The target is the sulfurtransferase complex subunit TusB from Halomonas.

Target sequence: MLHILNQRVDANCATNMLRVVAKSDEVVLIEKAVQACLKPEWTGFEQCKGRVYLLQEDLASRGLIDVAKRQTFSIVDMAGFLALSERHEQCVTWY

Starting nanobody (VHH), numbered sequentially along the chain: EVQLVESGGGVVQPGGSLRLSCVASRISFSIVFMAWYRQTPGNQRDWLATIFPEGFTYYADSVKGRFTVSRDNAKNTVYLQMNSLRPEDTALYYCRDLETKYWGQGTLVTVSS

Here is the predicted structure of the unmutated complex.
Amino acid sequence: MLHILNQRVDANCATNMLRVVAKSDEVVLIEKAVQACLKPEWTGFEQCKGRVYLLQEDLASRGLIDVAKRQTFSIVDMAGFLALSERHEQCVTWY
Amino acid sequence: EVQLVESGGGVVQPGGSLRLSCVASRISFSIVFMAWYRQTPGNQRDWLATIFPEGFTYYADSVKGRFTVSRDNAKNTVYLQMNSLRPEDTALYYCRDLETKYWGQGTLVTVSS
């Protein structure tokens, strides 16, 4: 399952998402959620280590590309996000 | 079951404009990611544009500045406004619901002088 989060990672929907993320699931952060690159201590990064992706276009619009690269976060552009969605039978949006 | 119906394709001269429509049924449209793709013979479908439920829009570099995606939730419809059309824009155009991954039948756009 692909989990899509568009809210800040301290929102209730992010907490609810982390309760149901399975080991085979992946997470993509879009819109406001890409600001998580400024909070590397967020528990979702450890819980889902290697399975969290930040949308490049939303990082770019917020001036966060360099921050995300320095922190070695996984970044996908829009085409990569769509490809992630195709690798999973189901997608769930958390908002 | 989701049904997607594309329309608005046709023959247009270079530099012309067309507006494509994608009508979606059995989807809660206000929470659905919608994307436009196109396909030429012998090639994979290429992503063109995405509109998020909140109205944010994203474009492939090949169409940025010429194409505009928009939505009308009251009509369960997504539009692709195509301006400054070029012969290389000739393709079968599809819309897709990202979350249910349903493909429409497509609408043909031909750009020729």
């Amino acid at each position: 399952m692909l989990h899509i989060l568009n809210q800040r990672v301290d929102a209730n929907c992010a907490t609810n998402m982390l309760r149901v993320v399975a080991k085979s699931d992946e997470v993509v952060l879009i819109e406001k959620a890409v600001q998580a690159c400024l909070k590397p201590e967020w528990t979702g990064f450890e819980q889902c280590k290697g399975r969290v992706y930040l949308l490049q276009e939303d990082l770019a619009s917020r001036g966060l590309i360099d921050v995300a690269k320095r922190q070695t976060f996984s970044i996908v552009d829009m085409a990569g996000f769509l490809a992630l969605s195709e690798r999973h039978e189901q997608c769930v949006t958390w908002y | 079951e989701v049904q997607l119906v594309e329309s608005g394709g046709g023959v247009v001269q270079p530099g012309g404009s067309l507006r494509l429509s994608c009508v979606a049924s059995r989807i809660s449209f206000s929470i659905v990611f919608m994307a436009w793709y196109r396909q030429t013979p012998g090639n994979q479908r290429d992503w063109l544009a995405t509109i998020f439920p909140e109205g944010f829009t994203y474009y492939a570099d090949s169409v940025k500045g010429r194409f505009t995606v928009s939505r009308d939730n009251a009509k369960n419809t997504v539009y692709l406004q195509m301006n400054s059309l070029r012969p290389e824009d000739t393709a079968l155009y599809y819309c897709r619901d990202l979350e249910t991954k349903y493909w429409g039948q497509g609408t043909l756009v031909t750009v020729s002088s």

All structures and binding outcomes here are computer predictions, not measurements.

The first variant makes two substitutions in the starting binder, F56Y in CDR2 and R96D in CDR3, and is predicted to bind far worse. Originally, F56 rests against target E31 and R96 forms a salt bridge with target E86. The variant cannot be placed reliably, so its contacts are unknown. Aspartate would put like charge near E86, a plausible cost, though F56Y may contribute. The starting design remains the baseline.

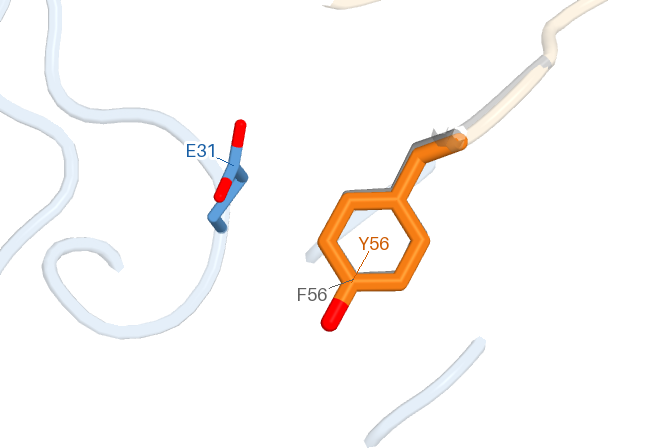
F56Y overlaid on the baseline pose near target E31, with the old side chain gray, the new one orange and the target residue blue. Only one of the repeated predictions is pictured each time, with dashes for its possible hydrogen bonds; some don't hold up in repeat predictions, and the text doesn't count them.

With L98Y and K101A, both in CDR3, predicted affinity is much lower. Binder L98 lies against target F81, L82 and S85, while K101 hydrogen-bonds to the target backbone at S85 and H88. No dependable pose emerges, but alanine cannot make those side-chain bonds, and tyrosine may be too bulky beside this helix.

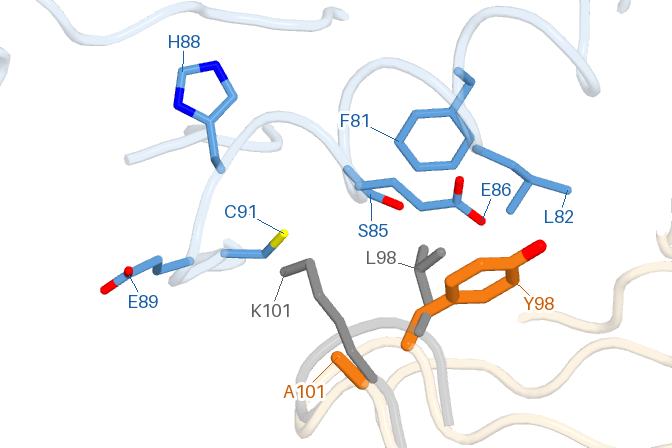
L98Y and K101A on the baseline pose, with target F81, L82, S85 and H88.

Pairing Y58N in CDR2 with K101N is computed to be strongly unfavorable. Binder Y58 spreads across target L55, E57, D58 and M78 and hydrogen-bonds to D58. Asparagine is polar but may be too short to reach the partners of either original residue. The variant's geometry is too uncertain to check this.

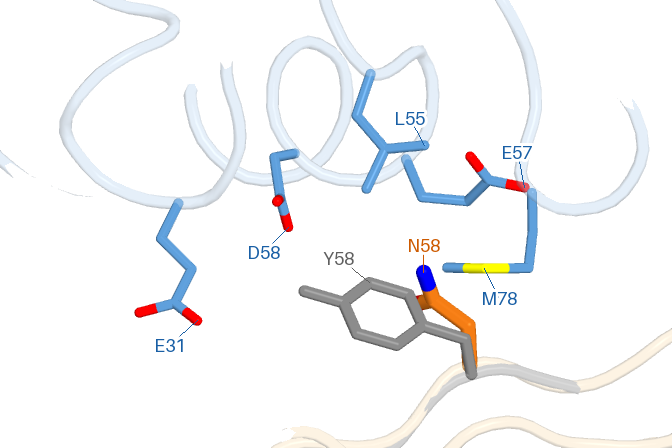
Y58N on the baseline pose, with target L55, E57, D58 and M78.

F33E alone, in CDR1, is predicted to be damaging. The binder's phenylalanine sits on target strand residues I4, I30 and T93. Although the new complex is poorly defined, the likely problem is that a charged carboxylate would have to shed water against a largely nonpolar patch.

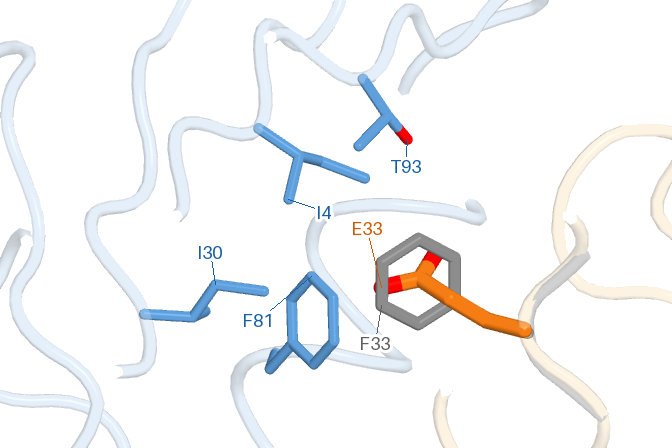
F33E on the baseline pose, with target I4, I30, F81 and T93.

The variant carrying F52Y in CDR2 and K101L is predicted to bind much worse. Binder F52 nestles among target I30, E31, L55, M78 and F81, mostly hydrophobic surroundings that may not suit an added hydroxyl. Leucine also lacks the amine that K101 offers the target backbone. Either could be responsible, and there is no trustworthy pose to consult.

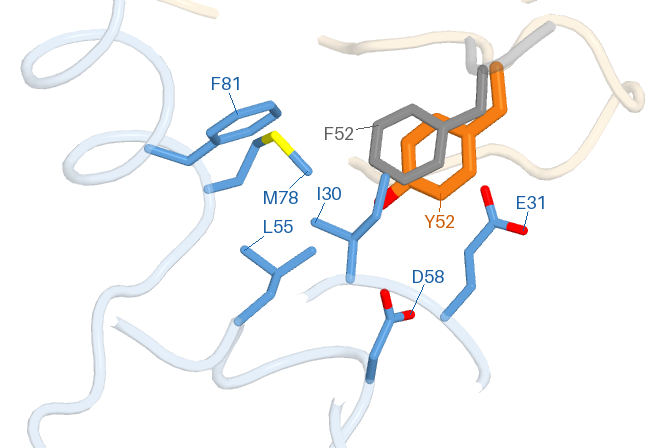
F52Y on the baseline pose, among target I30, E31, L55, M78 and F81.

Together, F33I, F52M and L98F give lower predicted affinity. All three binder positions stay hydrophobic, yet the variant has no well-defined placement. This suggests that the surface around target I4, I30 and F81 is sensitive to shape as well as polarity, though no single substitution can be blamed.

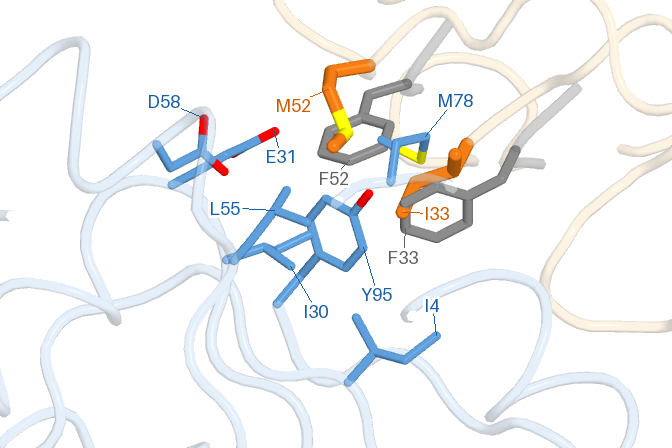
F52M and F33I, with target I4, I30, L55 and M78.

I31W in CDR1 with Y58H is predicted to be tolerated, leaving binding about level, and the baseline stays. Binder residue 31 only grazes target Y95 in either form. H58 covers less of the target than tyrosine, but still lies on E57 and M78 and hydrogen-bonds to D58. Elsewhere, binder F52 loses target F81, while binder E54 gains a hydrogen bond to target Q7 and a salt bridge to target K32, which may compensate.

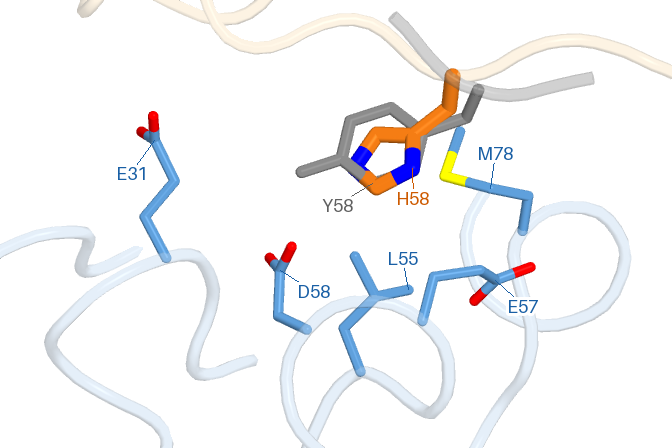
Y58H, with target L55, E57, D58 and M78.

Combining I31V with F52N is computed to be unfavorable. The variant's contacts cannot be read with confidence. Since binder I31 hardly meets the target, the likelier cause is replacing the F52 ring with a small polar amide among target I30, M78 and F81.

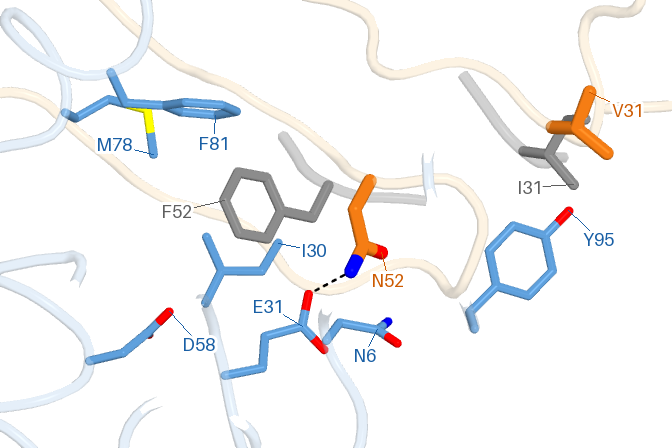
F52N and I31V, with target I30, M78, F81 and Y95.

For F33T with Y58N, predicted affinity is far lower. The binder gives up one ring on target I4 and I30 and another on target L55 and M78. No reliable pose results, and the smaller, more polar replacements probably cover these surfaces poorly.

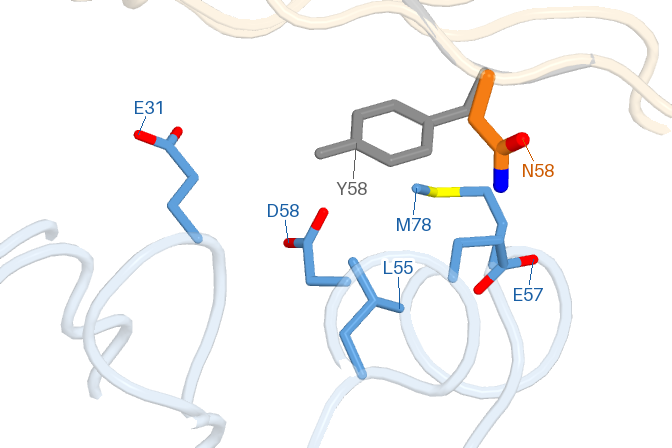
Y58N overlaid on the baseline pose beside target L55, E57, D58 and M78.

S28D in CDR1 with E99N in CDR3 is predicted to be advantageous. Binder residue 28 has no consistent target contact before or after. E99 hydrogen-bonds to target T93, whereas N99 pairs backbone to backbone with target C91 and also bonds to that backbone through its side chain. An amide can both donate and accept hydrogen bonds, which suits a strand edge and makes E99N the likelier contributor. Binder S30 also gains a backbone hydrogen bond to target Y95. Both substitutions enter the baseline.

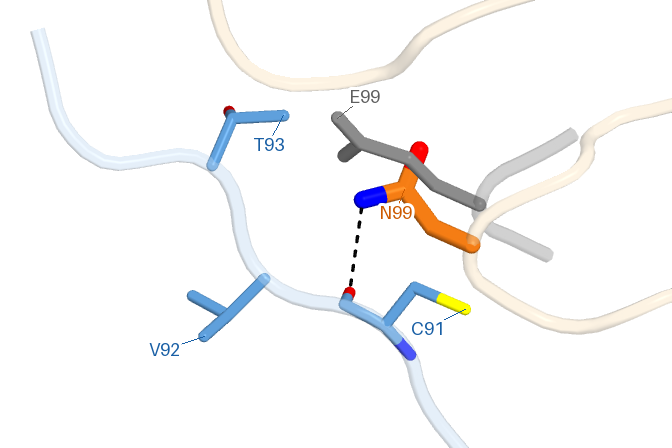
E99N, with target C91, V92 and T93.

On this baseline, Y58H by itself is predicted to bind worse. Histidine again touches target E57 and M78, but here it lacks the hydrogen bond to target D58. That bond survives in the earlier, tolerated histidine variant, so its absence may explain the difference, although the backgrounds differ too. The bond from binder S30 to target Y95 also goes. Y58 is retained.

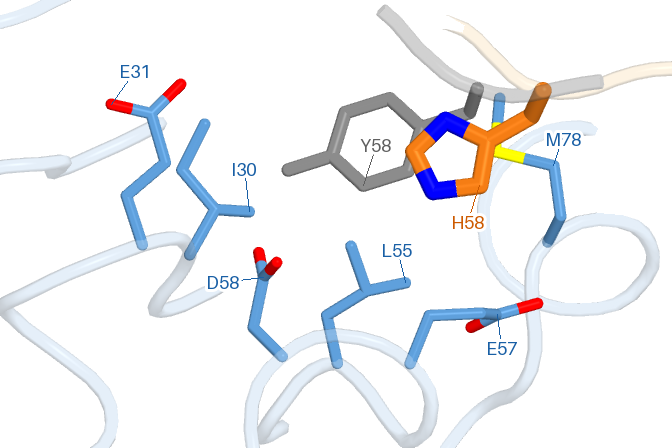
Y58H beside target L55, E57, D58 and M78.

Predicted affinity is higher with I31G in CDR1 and P53V in CDR2. Binder P53 rests on target Y95, and valine extends that packing to target T93. Residue 31 remains marginal, while binder F52 gains contact with target M78. Removing a bulky side chain and a rigid proline may let the loops settle more closely. The pair is carried forward.

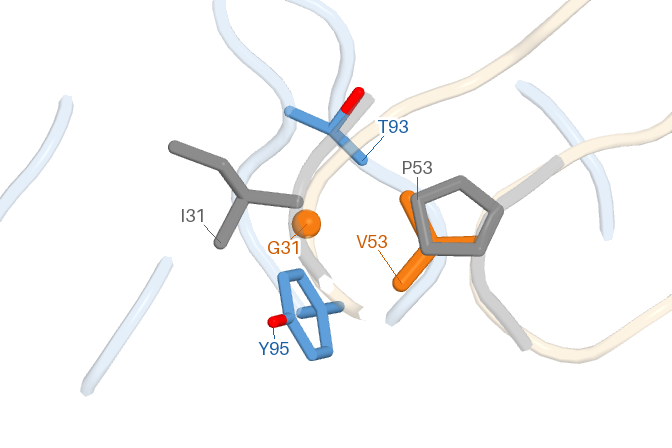
P53V and I31G, with target T93 and Y95.

A variant with F33I, F56G and T100Y, one substitution in each CDR, is computed to be favorable. Binder I33 keeps target I4 but gives up F81 and C91. G56 trades ring packing on target E31 for a backbone hydrogen bond to it. Y100 lies against target Q90, where threonine only brushes target E89. Binder G31 also gains a backbone bond to target T93, while binder E54 loses its bond to target N6. The new contacts appear to outweigh the losses, but credit cannot be divided. All three join the baseline.

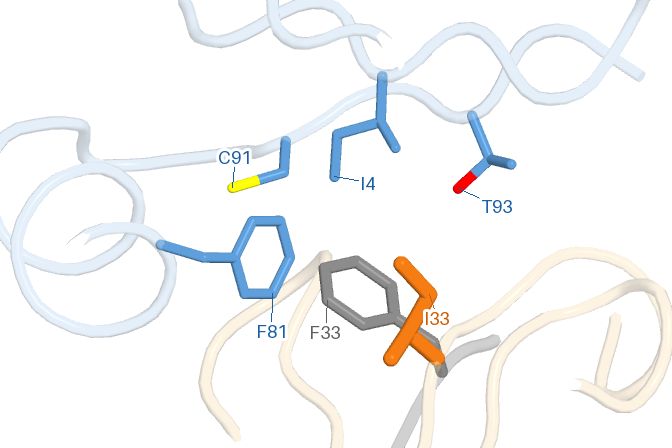
F33I, with target I4, F81, C91 and T93.

F52R with G55E, both in CDR2, is predicted to be severely damaging. Arginine abandons the ring's contacts with target I30, E31, L55 and F81 for a salt bridge with target D58. Binder E55 gains a salt bridge to target R62 and a backbone bond to target E31, but brings its charge close to that glutamate. The new ion pairs apparently cannot repay the lost hydrophobic packing and the possible repulsion.

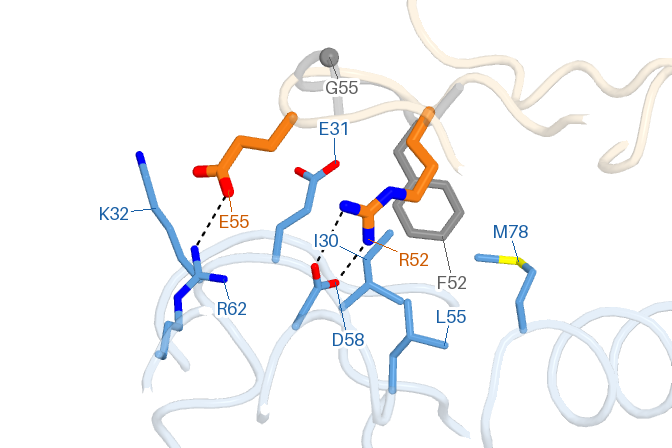
F52R and G55E, with target I30, E31, L55, D58 and R62.

G31W with N99S leaves predicted affinity about the same, and neither is adopted. Binder W31 lies on target Y95 in place of glycine's backbone bond to target T93. S99 loses asparagine's side-chain bonds but preserves the backbone pairing with target C91. That pairing may be what matters most at position 99, or the tryptophan may offset a loss.

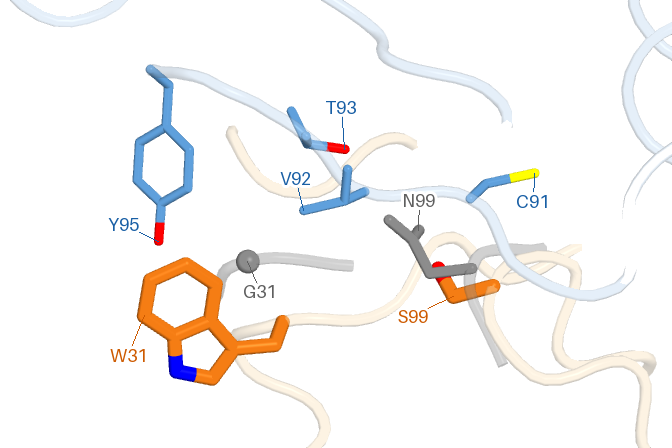
N99S and G31W, with target C91, V92, T93 and Y95.

The combination of F52Y and Y100S is predicted to bind far worse. Binder Y52 hydrogen-bonds to target D58 and touches M78, but loses L55 and F81, suggesting that the hydroxyl draws the ring out of position. S100 makes no lasting contact, forfeiting target Q90. Bonds from binder G31 and K101 to target T93 and S85, respectively, also disappear, so the cost may be spread widely.

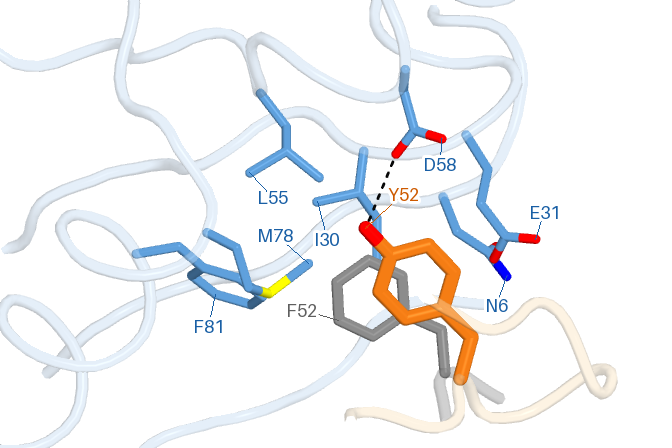
F52Y, with target I30, L55, D58, M78 and F81.

The single substitution L98I is predicted to be advantageous and becomes part of the baseline. In this background, leucine only skims target F81, L82 and C91, and isoleucine does likewise while also brushing S85. These direct contacts do not explain the gain. Binder F52 regains target M78 and binder K101 settles against target E86, so branching nearer the backbone may help indirectly.

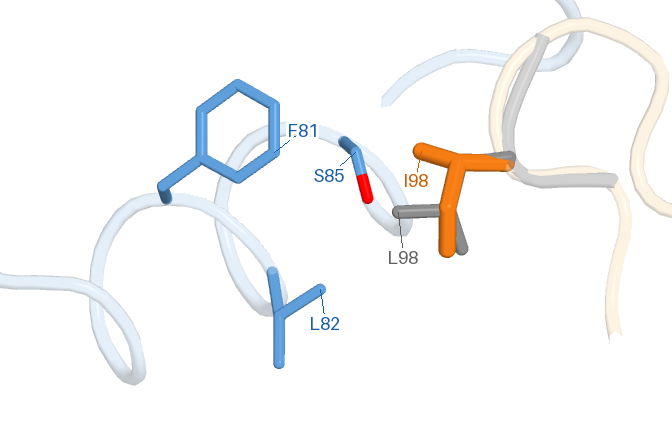
L98I, with target F81, L82 and S85.

Introducing V53P, N99E and Y100N together is computed to be highly unfavorable. Binder P53 loses valine's packing on target T93 and Y95. E99 still touches target C91 and bonds to T93, but the backbone pairing is gone, and N100 no longer holds target Q90. The backbone bonds of binder G31 and G56 vanish too. The pattern suggests a loosened grip along the target's C-terminal strand.

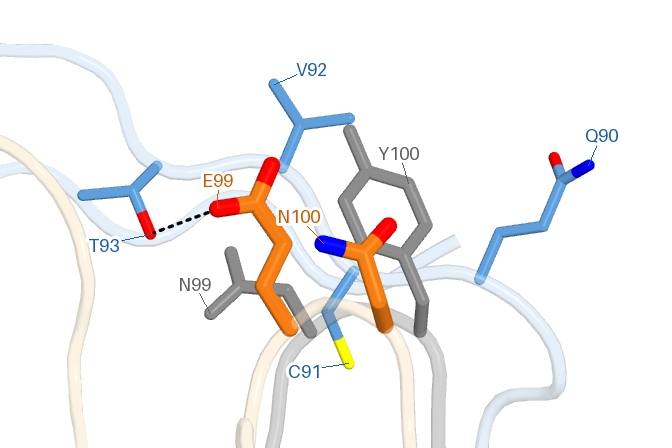
N99E and Y100N, with target Q90, C91, V92 and T93.

Y58R is predicted to be tolerated, with little change either way, and the baseline keeps tyrosine. Binder R58 lies along target E57 and M78 and forms salt bridges with E57 and D58, a natural match for this acidic patch. These may be balanced by lost packing on target L55, along with the lost contacts of binder F52 with target M78 and binder G56 with target E31.

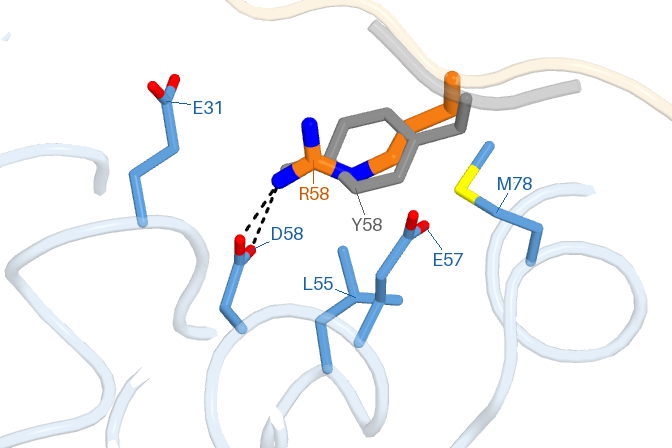
Y58R, with target E31, L55, E57, D58 and M78.

The best design carries S28D, I31G, F33I, P53V, F56G, L98I, E99N and T100Y. It is predicted to bind far better than the start, with a confidently modelled interface.

Final sequence: EVQLVESGGGVVQPGGSLRLSCVASRIDFSGVIMAWYRQTPGNQRDWLATIFVEGGTYYADSVKGRFTVSRDNAKNTVYLQMNSLRPEDTALYYCRDINYKYWGQGTLVTVSS

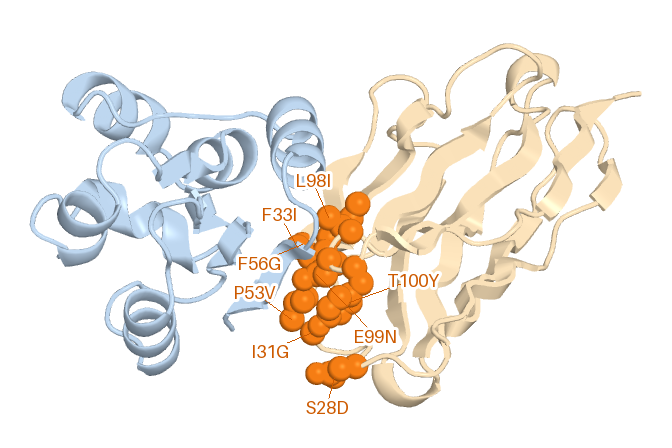
The final complex, with the target pale blue, the binder pale orange and side chains that differ from the start as orange spheres.

The predictions favor a binder that covers TusB's hydrophobic face and hydrogen-bonds along its C-terminal strand. Binder F52 sits among target I30, L55, M78 and F81, and every variant replacing it is predicted to bind worse, although each carries other substitutions. Binder W47 and T50 also cover target M78, but are untested. Around this center, the preferred binder residues are nonpolar: I33 on target I4, V53 on target T93 and Y95, and isoleucine rather than leucine at 98.

At the edges, the predictions favor a residue at binder 99 that pairs with the backbone of target C91, as asparagine and serine do. The best design also has Y100 on target Q90, and glycines at 31 and 56 whose backbones bond to target T93 and E31. Binder 58 appears to need both packing and a polar link to target D58, which tyrosine or arginine supplies. The long basic side chains of binder R96 and K101 seem worth keeping for target E86 and the backbone of S85 and H88, though neither is changed alone. The predictions argue against an acid at binder 33 and, less directly, against an acid at 96, polar or charged groups at 52, and short side chains at 58, 100 or 101.